How does a binder grip a surface that mixes acidic side chains, greasy patches and exposed loop backbone? Charges need partners, nonpolar groups need cover, and backbone needs well-aimed hydrogen bonds. That is the problem a nanobody faces on this protein phosphatase 2C domain-containing protein from an unclassified Persephonella.

Target sequence: MKAFYFTNRGNYRDKNEDALLIDKKVIQEDMEKPRESAPSKIIAVADGVGGAAAGEVASKSVLETLADFENLDIEAAIFRAKEKLKKLAEKDPSLNGMATTVAGIKMESDKITVFNCGDSRVYKKAGKFLRILSFDHSKNGVLYSAVGTDTTPEIFIRETSKGIFLIATDGFYSVFEEQELEDIFEENIEKTVSNIMQKLKTKNLYDNTTFIIAEV

Starting nanobody: QVQLQESGGGLVQAGGSLKLSCTASGLTSDTKALGWFRQIARKKREFVASIILVDDHTNYLDSVKGRFIISRDDAKNTLYLQMNSLKPEDTAVYYCAAFAKGRLPFSPDDYNYWGQGTQVTVSS

Predicted complex (target, then binder):
């Protein structure tokens, strides 16, 4: 399996409240260029939301918990992550209100599980199209599900087959028209990543921008 | 100018019901959600329920889900909170609020406009 990943605060934000997960490795530091990896278990992105300085803690902590509990089914691992956020906020009231989206794929020997909570997305290449496999938990830009709130999160889960996947936060996918994003996707994922980075240079990145492209 | 005014609070015995109203004026096209919060003295405001205006999608605090119902009447510019099976721990000042900016309508810090509150007291 081959993956390229990238995260950056963008042009207008003071910090990166996005994070990404490649197996055991959680990354939140700004990157200048995509990096390559060969993941075998889990890849995910998280978009930190909520109060001022708390979103980066939420996104990082949720992904660290997914990495720590790789043997649980993904829904159980997400609820462990919610418990972790609650405990952190109990110890540090400045974290109250912290929450995050999460979206990714879990790769097991006989299946690929797509999961999300919030409006971060998982796409799969279908010929020349990108098919959204995740389910947006938002209405008119307003989230109605996230990890870390006082509500029970709605978690979407489905199974899919091998292929080429894009996993991204809204700071990434919202800067592209749907057709524009489909046009830059090729069968060669190295070329696709190069095309993406060229196009991003021409965009205003108003929000934290994070993506993972993987051939599984 | 956005103005929110709550009414319908009062004293009720445990197991009883109340219906809160919030009249809203001056809402703009930027307003995306309305919500109810509550506050016990010396504590921060707690999310109770929200409704997203584009399609009336609702969310509830877990402890009130199934007992409380948020709704609105757009023609009357009024938000409601039907509170059933009330418990002493529901005793609080209840606030109506409007959400125009941000992404997550569960935090009081992300709500832009507030009413003055109405007291709900549930006796045991």
């Amino acid at each position: 399996m081959k993956a390229f990943y990238f995260t950056n605060r963008g042009n207008y934000r003071d910090k990166n409240e996005d994070a990404l997960l490649i197996d055991k490795k959680v990354i939140q530091e700004d990157m200048e260029k995509p990096r390559e990896s060969a993941p075998s278990k889990i890849i995910a992105v998280a978009d930190g939301v909520g109060g001022a300085a708390a979103g980066e803690v939420a996104s990082k902590s949720v992904l660290e918990t997914l990495a720590d509990f790789e043997n649980l089914d993904i829904e159980a691992a997400i609820f462990r992550a919610k418990e972790k956020l609650k405990k952190l906020a109990e110890k540090d009231p400045s974290l109250n209100g912290m929450a995050t989206t999460v979206a990714g794929i879990k790769m097991e020997s006989d299946k690929i599980t797509v999961f999300n909570c919030g409006d971060s997305r998982v796409y799969k290449k279908a010929g020349k199209f990108l098919r959204i496999l995740s389910f947006d938990h938002s209405k008119n830009g307003v989230l109605y599900s996230a990890v870390g709130t006082d509500t029970t999160p709605e978690i979407f889960i489905r199974e899919t087959s091998k292929g080429i996947f894009l996993i991204a936060t809204d700071g990434f996918y919202s800067v592209f028209e749907e057709q524009e994003l489909e046009d830059i996707f090729e069968e060669n994922i190295e070329k696709t990543v190069s095309n993406i980075m060229q196009k991003l240079k021409t965009k205003n990145l108003y929000d934290n921008t994070t993506f993972i492209i993987a051939e599984v | 100018q956005v103005q929110l005014q709550e009414s319908g609070g009062g004293l009720v015995q445990a197991g009883g019901s109340l219906k809160l109203s919030c009249t809203a004026s001056g809402l703009t096209s930027d307003t995306k959600a309305l919500g109810w919060f509550r506050q016990i003295a010396r504590k921060k405001r707690e999310f109770v329920a929200s409704i997203i205006l584009v399609d009336d999608h609702t969310n509830y605090l877990d402890s009130v889900k199934g007992r409380f119902i948020i709704s609105r009447d757009d023609a009357k510019n009024t938000l409601y909170l039907q509170m059933n099976s009330l418990k002493p721990e529901d005793t609080a000042v209840y606030y109506c609020a409007a959400f125009a900016k941000g992404r997550l309508p569960f935090s009081p810090d992300d709500y832009n406009y507030w009413g003055q509150g109405t007291q709900v007291t549930v006796s045991s």

Every structure and binding outcome here is computed, not measured. Each mutant carries swaps in the nanobody and is compared with the template, the best design so far.

## Mutant 1: positions 59 and 99

Binder N59 hydrogen-bonds to the backbone of target Y144, and binder F99 rests on target V142. Is binding preserved with N to T at position 59 and F to Y at position 99?

Prediction: No, it is greatly reduced.

T59 touches target T151 but loses the hydrogen bond, while Y99 still meets V142. The missing bond may matter, though neither swap is tested alone.

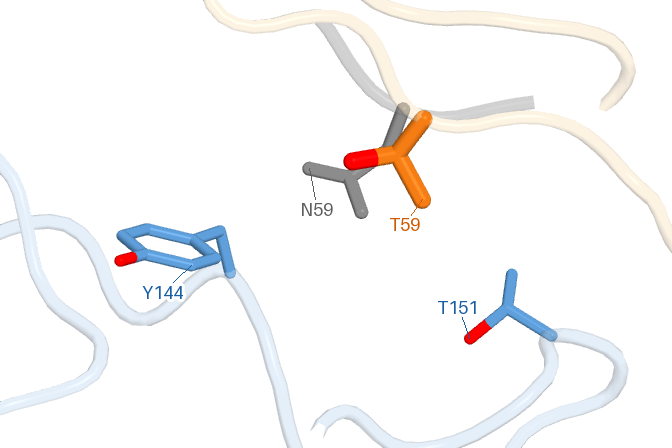
N to T at position 59, old side chain gray and new orange, with target Y144 and T151 in blue. These views use one predicted model apiece and draw its polar contacts as dashes; the text goes by what most predictions agree on, which may be fewer bonds.

## Mutant 2: positions 99 and 104

In the binder's CDR3 loop, F99 touches target V142, and L104 touches target L143 and T149. True or false: F to Y at position 99 with L to H at position 104 favors binding.

Prediction: False; it strongly disfavors binding.

Y99 keeps its contact, but H104 trades both partners for target V49. Polar groups may be unwelcome on these largely greasy patches.

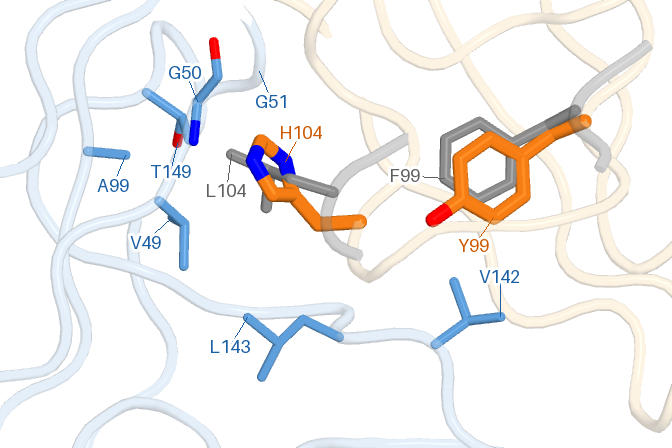
L to H at position 104 and F to Y at position 99, with target V49, V142 and L143.

## Mutant 3: position 52

Binder I52, in CDR2, lies against target K139 and V142. I need a binder at least as good as the template. Does I to Y at position 52 clear that bar?

Prediction: No, it falls short.

Y52 adds contact with target Y144 and a hydrogen bond to the backbone of target L143, while binder V54 leaves target N140. Despite the gains, the larger ring may fit awkwardly.

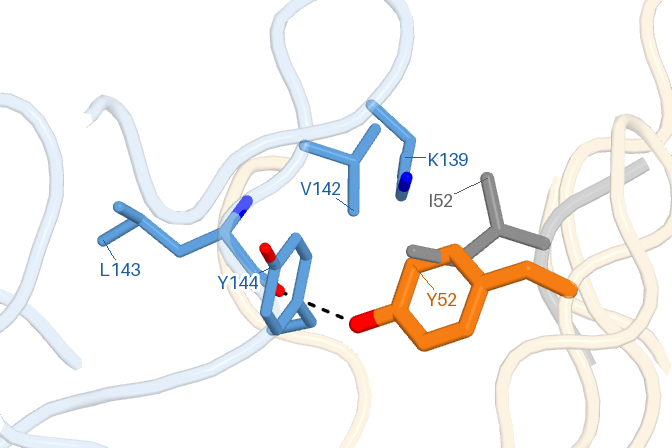
I to Y at position 52, with target K139, V142, L143 and Y144.

## Mutant 4: position 103

Binder R103 forms salt bridges with target D47, D119 and D170, and both touches and backbone-bonds to target L143. Is binding impaired by R to H at position 103?

Prediction: Yes, it is impaired.

The backbone bond survives, but the salt bridges vanish. Histidine, shorter and mostly neutral, probably cannot satisfy the acidic cluster.

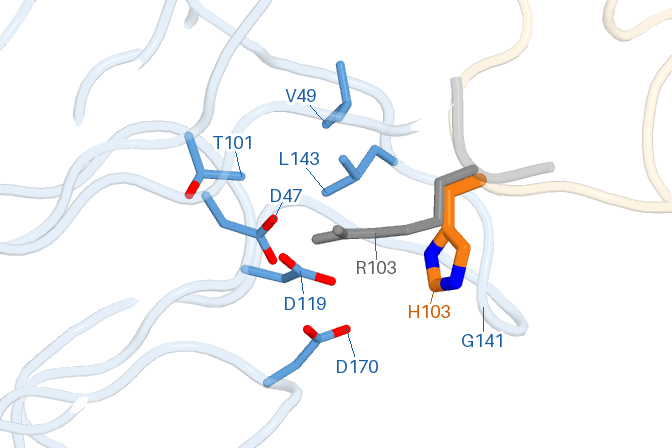
R to H at position 103, with target D47, D119 and D170.

## Mutant 5: positions 32 and 99

Binder K32, in CDR1, and F99 both lean on target V142. Does binding survive K to D at position 32 and F to W at position 99?

Prediction: No, it drops sharply.

No reliable bound arrangement emerges, so contacts cannot tell us whether reversed charge or added bulk is responsible.

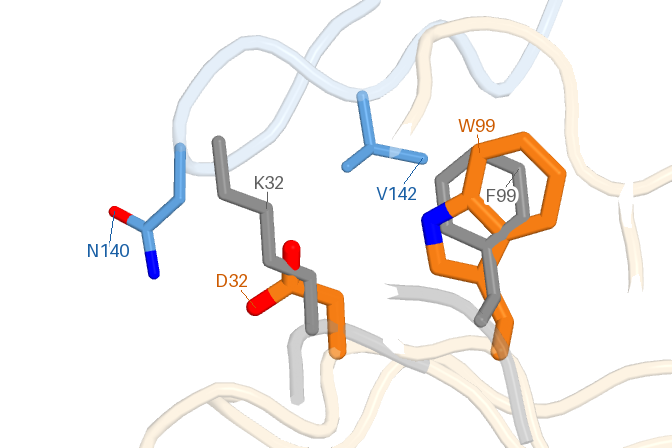
K to D at position 32 and F to W at position 99, with target N140 and V142.

## Mutant 6: positions 99 and 103

Binder F99 covers target V142, while R103 engages the target's aspartates. True or false: F to Y at position 99 with R to N at position 103 favors binding.

Prediction: False; it disfavors binding.

Y99 stays on V142, but N103 only grazes target G50, G51 and L143. Lost charge pairing is a likely contributor.

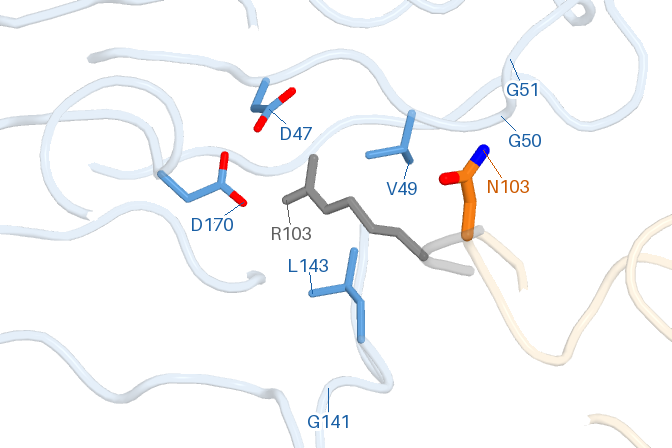
R to N at position 103, with target D47, L143 and D170.

## Mutant 7: position 104

Binder L104 sits against target L143 and T149. Does L to F at position 104 at least match the template?

Prediction: Yes, and it surpasses it, becoming the new template.

F104 keeps T149 and reaches target V49, G50 and A99, while binder P105 picks up L143. A broad nonpolar ring seems to fill this patch better than leucine.

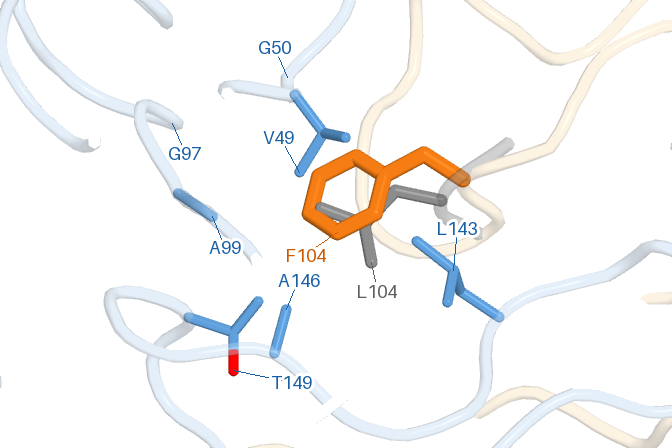
L to F at position 104, with target V49, G50, A99 and T149.

## Mutant 8: positions 107 and 110

Binder S107 and D110 only brush target G50 and G51. Is binding impaired by S to R at position 107 and D to G at position 110?

Prediction: No, it is essentially preserved. The template stays.

R107 hydrogen-bonds to the backbone of G50 and touches target A53, G110 has no lasting contact, and binder P105 loses target L143. Gains and losses may cancel.

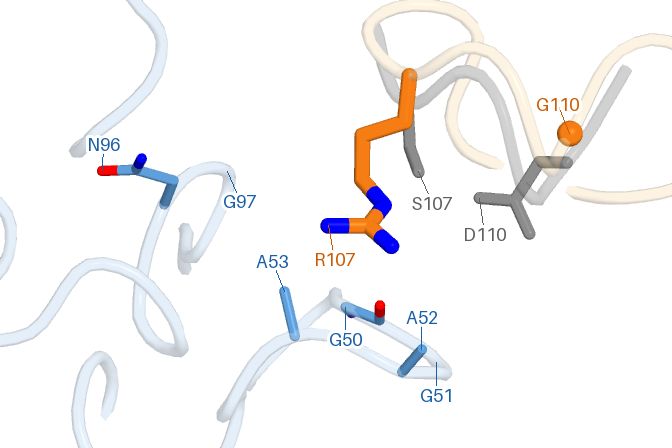
S to R at position 107 and D to G at position 110, with target G50, G51 and A53.

## Mutant 9: positions 105 and 107

Binder P105 rests on target V142 and L143, and S107 skims the target's glycine pair. Is binding preserved with P to K at position 105 and S to D at position 107?

Prediction: Preserved and improved. Both swaps join the template.

K105 lies along target V142 and Y144 and bonds backbone to backbone with L143, while D107 hydrogen-bonds to the backbone of target G51. Unlike proline, lysine has a backbone NH to donate, which may help, though either swap could contribute.

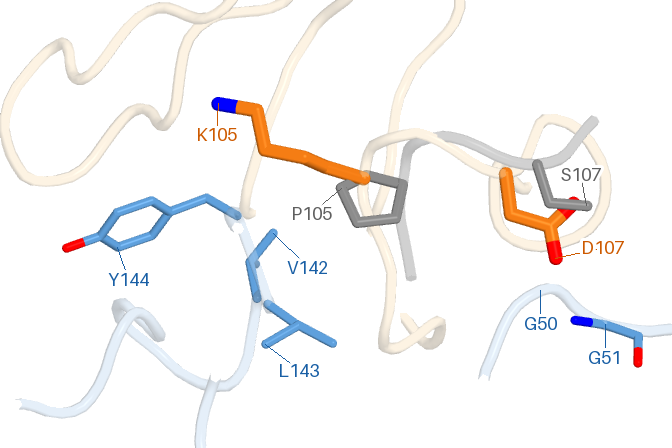
P to K at position 105 and S to D at position 107, with target G51, L143 and Y144.

## Mutant 10: positions 99 and 104

Binder F99 meets target V142, and F104 now spans target V49, G50, A99, L143, A146 and T149. True or false: F to P at position 99 with F to I at position 104 favors binding.

Prediction: False; it heavily disfavors binding.

The complex cannot be placed with confidence. Proline may distort the base of CDR3, and isoleucine may underfill its patch.

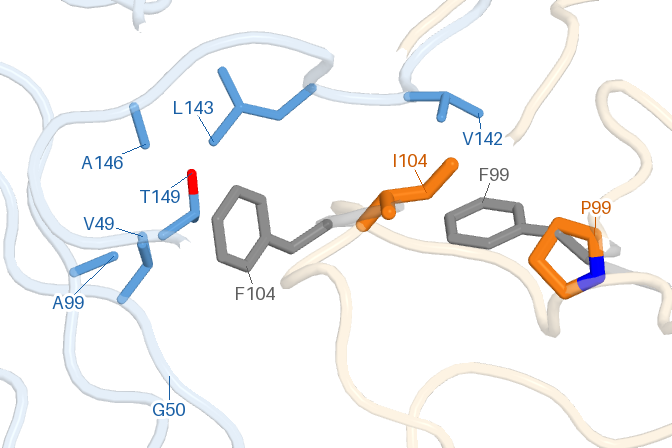
F to I at position 104 and F to P at position 99, with target V49, V142 and L143.

## Mutant 11: positions 104 and 106

Binder F104 fills the patch around target V49, and F106 covers target Y144, T149 and T151. Does F to L at position 104 with F to G at position 106 meet the template's standard?

Prediction: No, it falls far short.

No dependable complex appears. Leucine at 104 allows one in the starting design, which casts suspicion on losing the ring at 106.

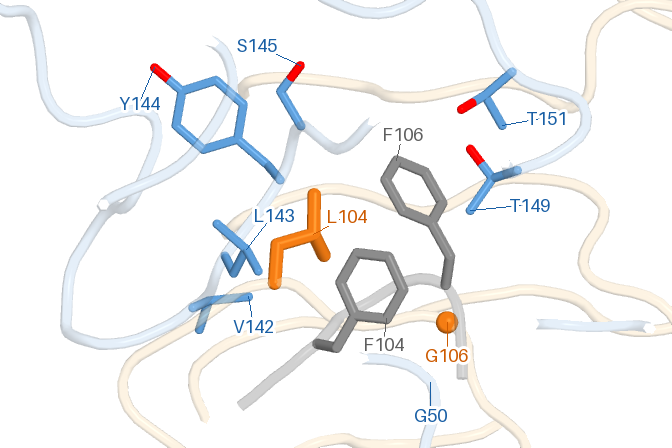
F to L at position 104 and F to G at position 106, laid onto the template's pose, with target Y144, T149 and T151.

## Mutant 12: positions 103 and 107

Binder R103 bridges the target's aspartates, and D107 bonds to target G51. Is binding impaired by R to K at position 103 and D to S at position 107?

Prediction: Yes, it is impaired.

K103 holds target D119 and D170 but misses D47, and S107 loses the glycine bond. Arginine's broad, forked tip may offer more than charge, although the swaps are not separated.

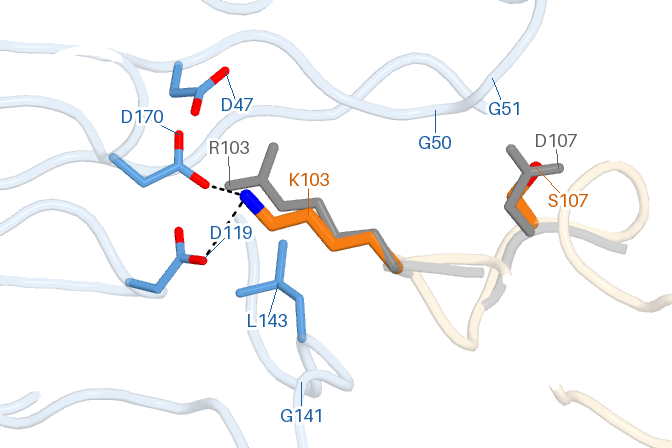
R to K at position 103 and D to S at position 107, with target D47, G51, D119 and D170.

## Mutant 13: position 52

Binder I52 now touches target K139, V142 and Y144. Is binding preserved with I to Y at position 52 on this template?

Prediction: No, it is greatly reduced.

Y52 hydrogen-bonds to the target backbone at V142 and L143, but binder F104 loses target L143 and A146. The bulky ring may win its bonds by disturbing the fit elsewhere.

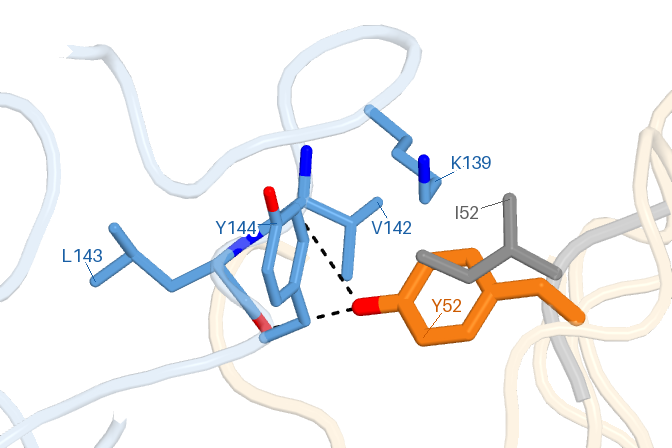
I to Y at position 52, with target V142, L143 and Y144.

## Mutant 14: positions 32 and 106

Binder K32 bonds to the backbone of target N140 and touches V142, while binder F106 covers target Y144, T149 and T151. True or false: K to F at position 32 with F to S at position 106 favors binding.

Prediction: False; binding suffers badly.

The binder finds no convincing placement. Small, polar serine probably cannot replace the ring, though the other swap may also hurt.

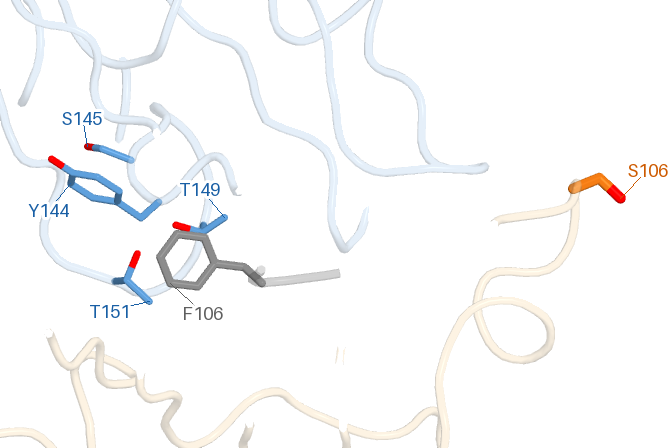
F to S at position 106, laid onto the template's pose, with target Y144, T149 and T151.

## Mutant 15: positions 32 and 103

Binder K32 meets target N140 and V142, and R103 occupies the target's acidic cluster. Does K to H at position 32 with R to W at position 103 keep up with the template?

Prediction: No, it falls far behind.

The bound geometry is uncertain. Bulky, uncharged tryptophan is plausibly a poor partner for aspartates, but it is not tested alone.

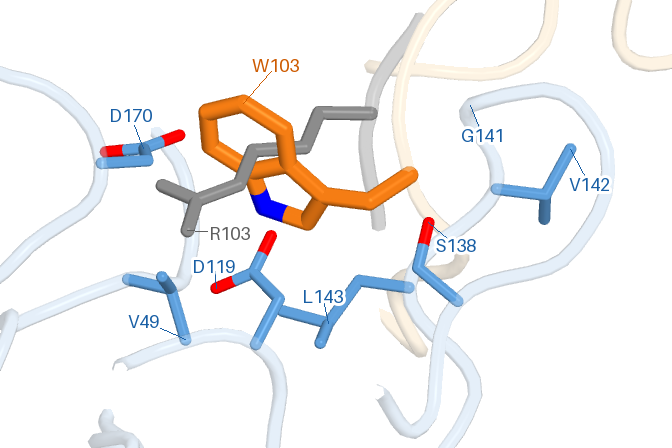
R to W at position 103, laid onto the template's pose, with target D119 and D170.

## Mutant 16: positions 54 and 99

Binder V54 scarcely reaches target K139, and F99 rests on target V142. Is binding impaired by V to A at position 54 and F to M at position 99?

Prediction: Not at all; it is enhanced. Both swaps enter the template.

A54 settles against K139 and M99 keeps V142, while some contacts elsewhere disappear. Smaller or more flexible side chains may ease the fit, but the contacts do not clearly explain the gain.

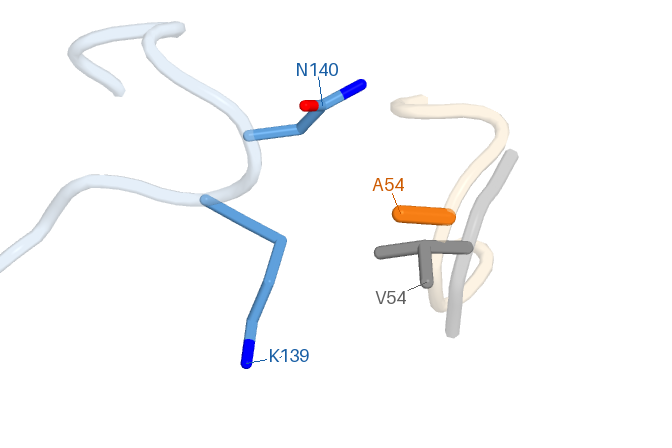
V to A at position 54, with target K139 and N140.

## Mutant 17: positions 105 and 106

Binder K105 lines target V142 and Y144, and F106 covers target Y144, T149 and T151. Is binding preserved with K to V at position 105 and F to H at position 106?

Prediction: No, it is reduced.

V105 retains the backbone bond to target L143 but loses V142, and H106 touches only T151. Thinner coverage of this target loop is the likely cost.

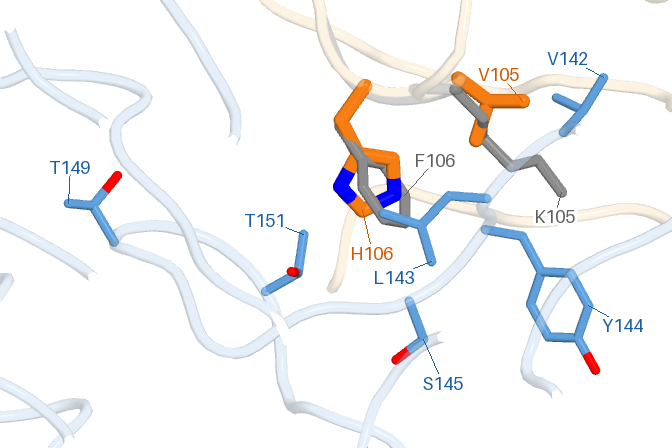
F to H at position 106 and K to V at position 105, with target V142, Y144 and T151.

## What this target wants

The best design is mutant 16, which carries A54, M99, F104, K105 and D107. It has a confidently modelled interface and is predicted to bind far better than the start.

Final sequence: QVQLQESGGGLVQAGGSLKLSCTASGLTSDTKALGWFRQIARKKREFVASIILADDHTNYLDSVKGRFIISRDDAKNTLYLQMNSLKPEDTAVYYCAAMAKGRFKFDPDDYNYWGQGTQVTVSS

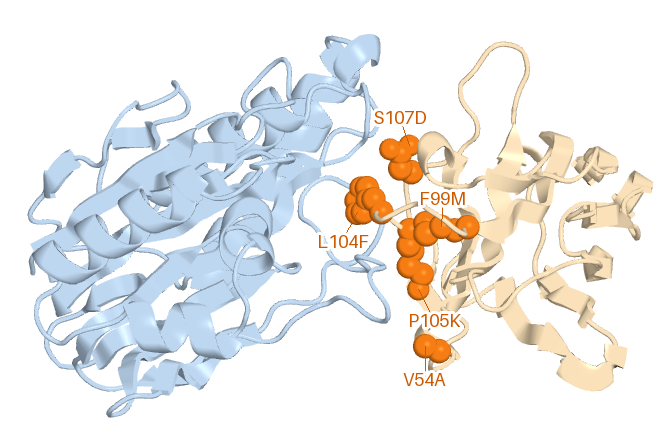
The final complex, target pale blue and binder pale orange, with side chains that differ from the start as orange spheres.

The predictions favor an interface built around CDR3: arginine at 103 for target D47, D119 and D170, phenylalanine at 104 for the patch around target V49, and phenylalanine at 106 over target Y144, T149 and T151. They also favor two pairs of swaps, each tested only together: lysine at 105 with aspartate at 107, both bonding to target backbone, and alanine at 54 with methionine at 99. Outside CDR3, the best design retains N59 on the backbone of target Y144, and framework D62 paired with target K82.

The predictions argue against tyrosine at 52, replacing arginine at 103, and smaller or more polar side chains at 104 and 106. Extra hydrogen bonds alone do not ensure better predicted binding.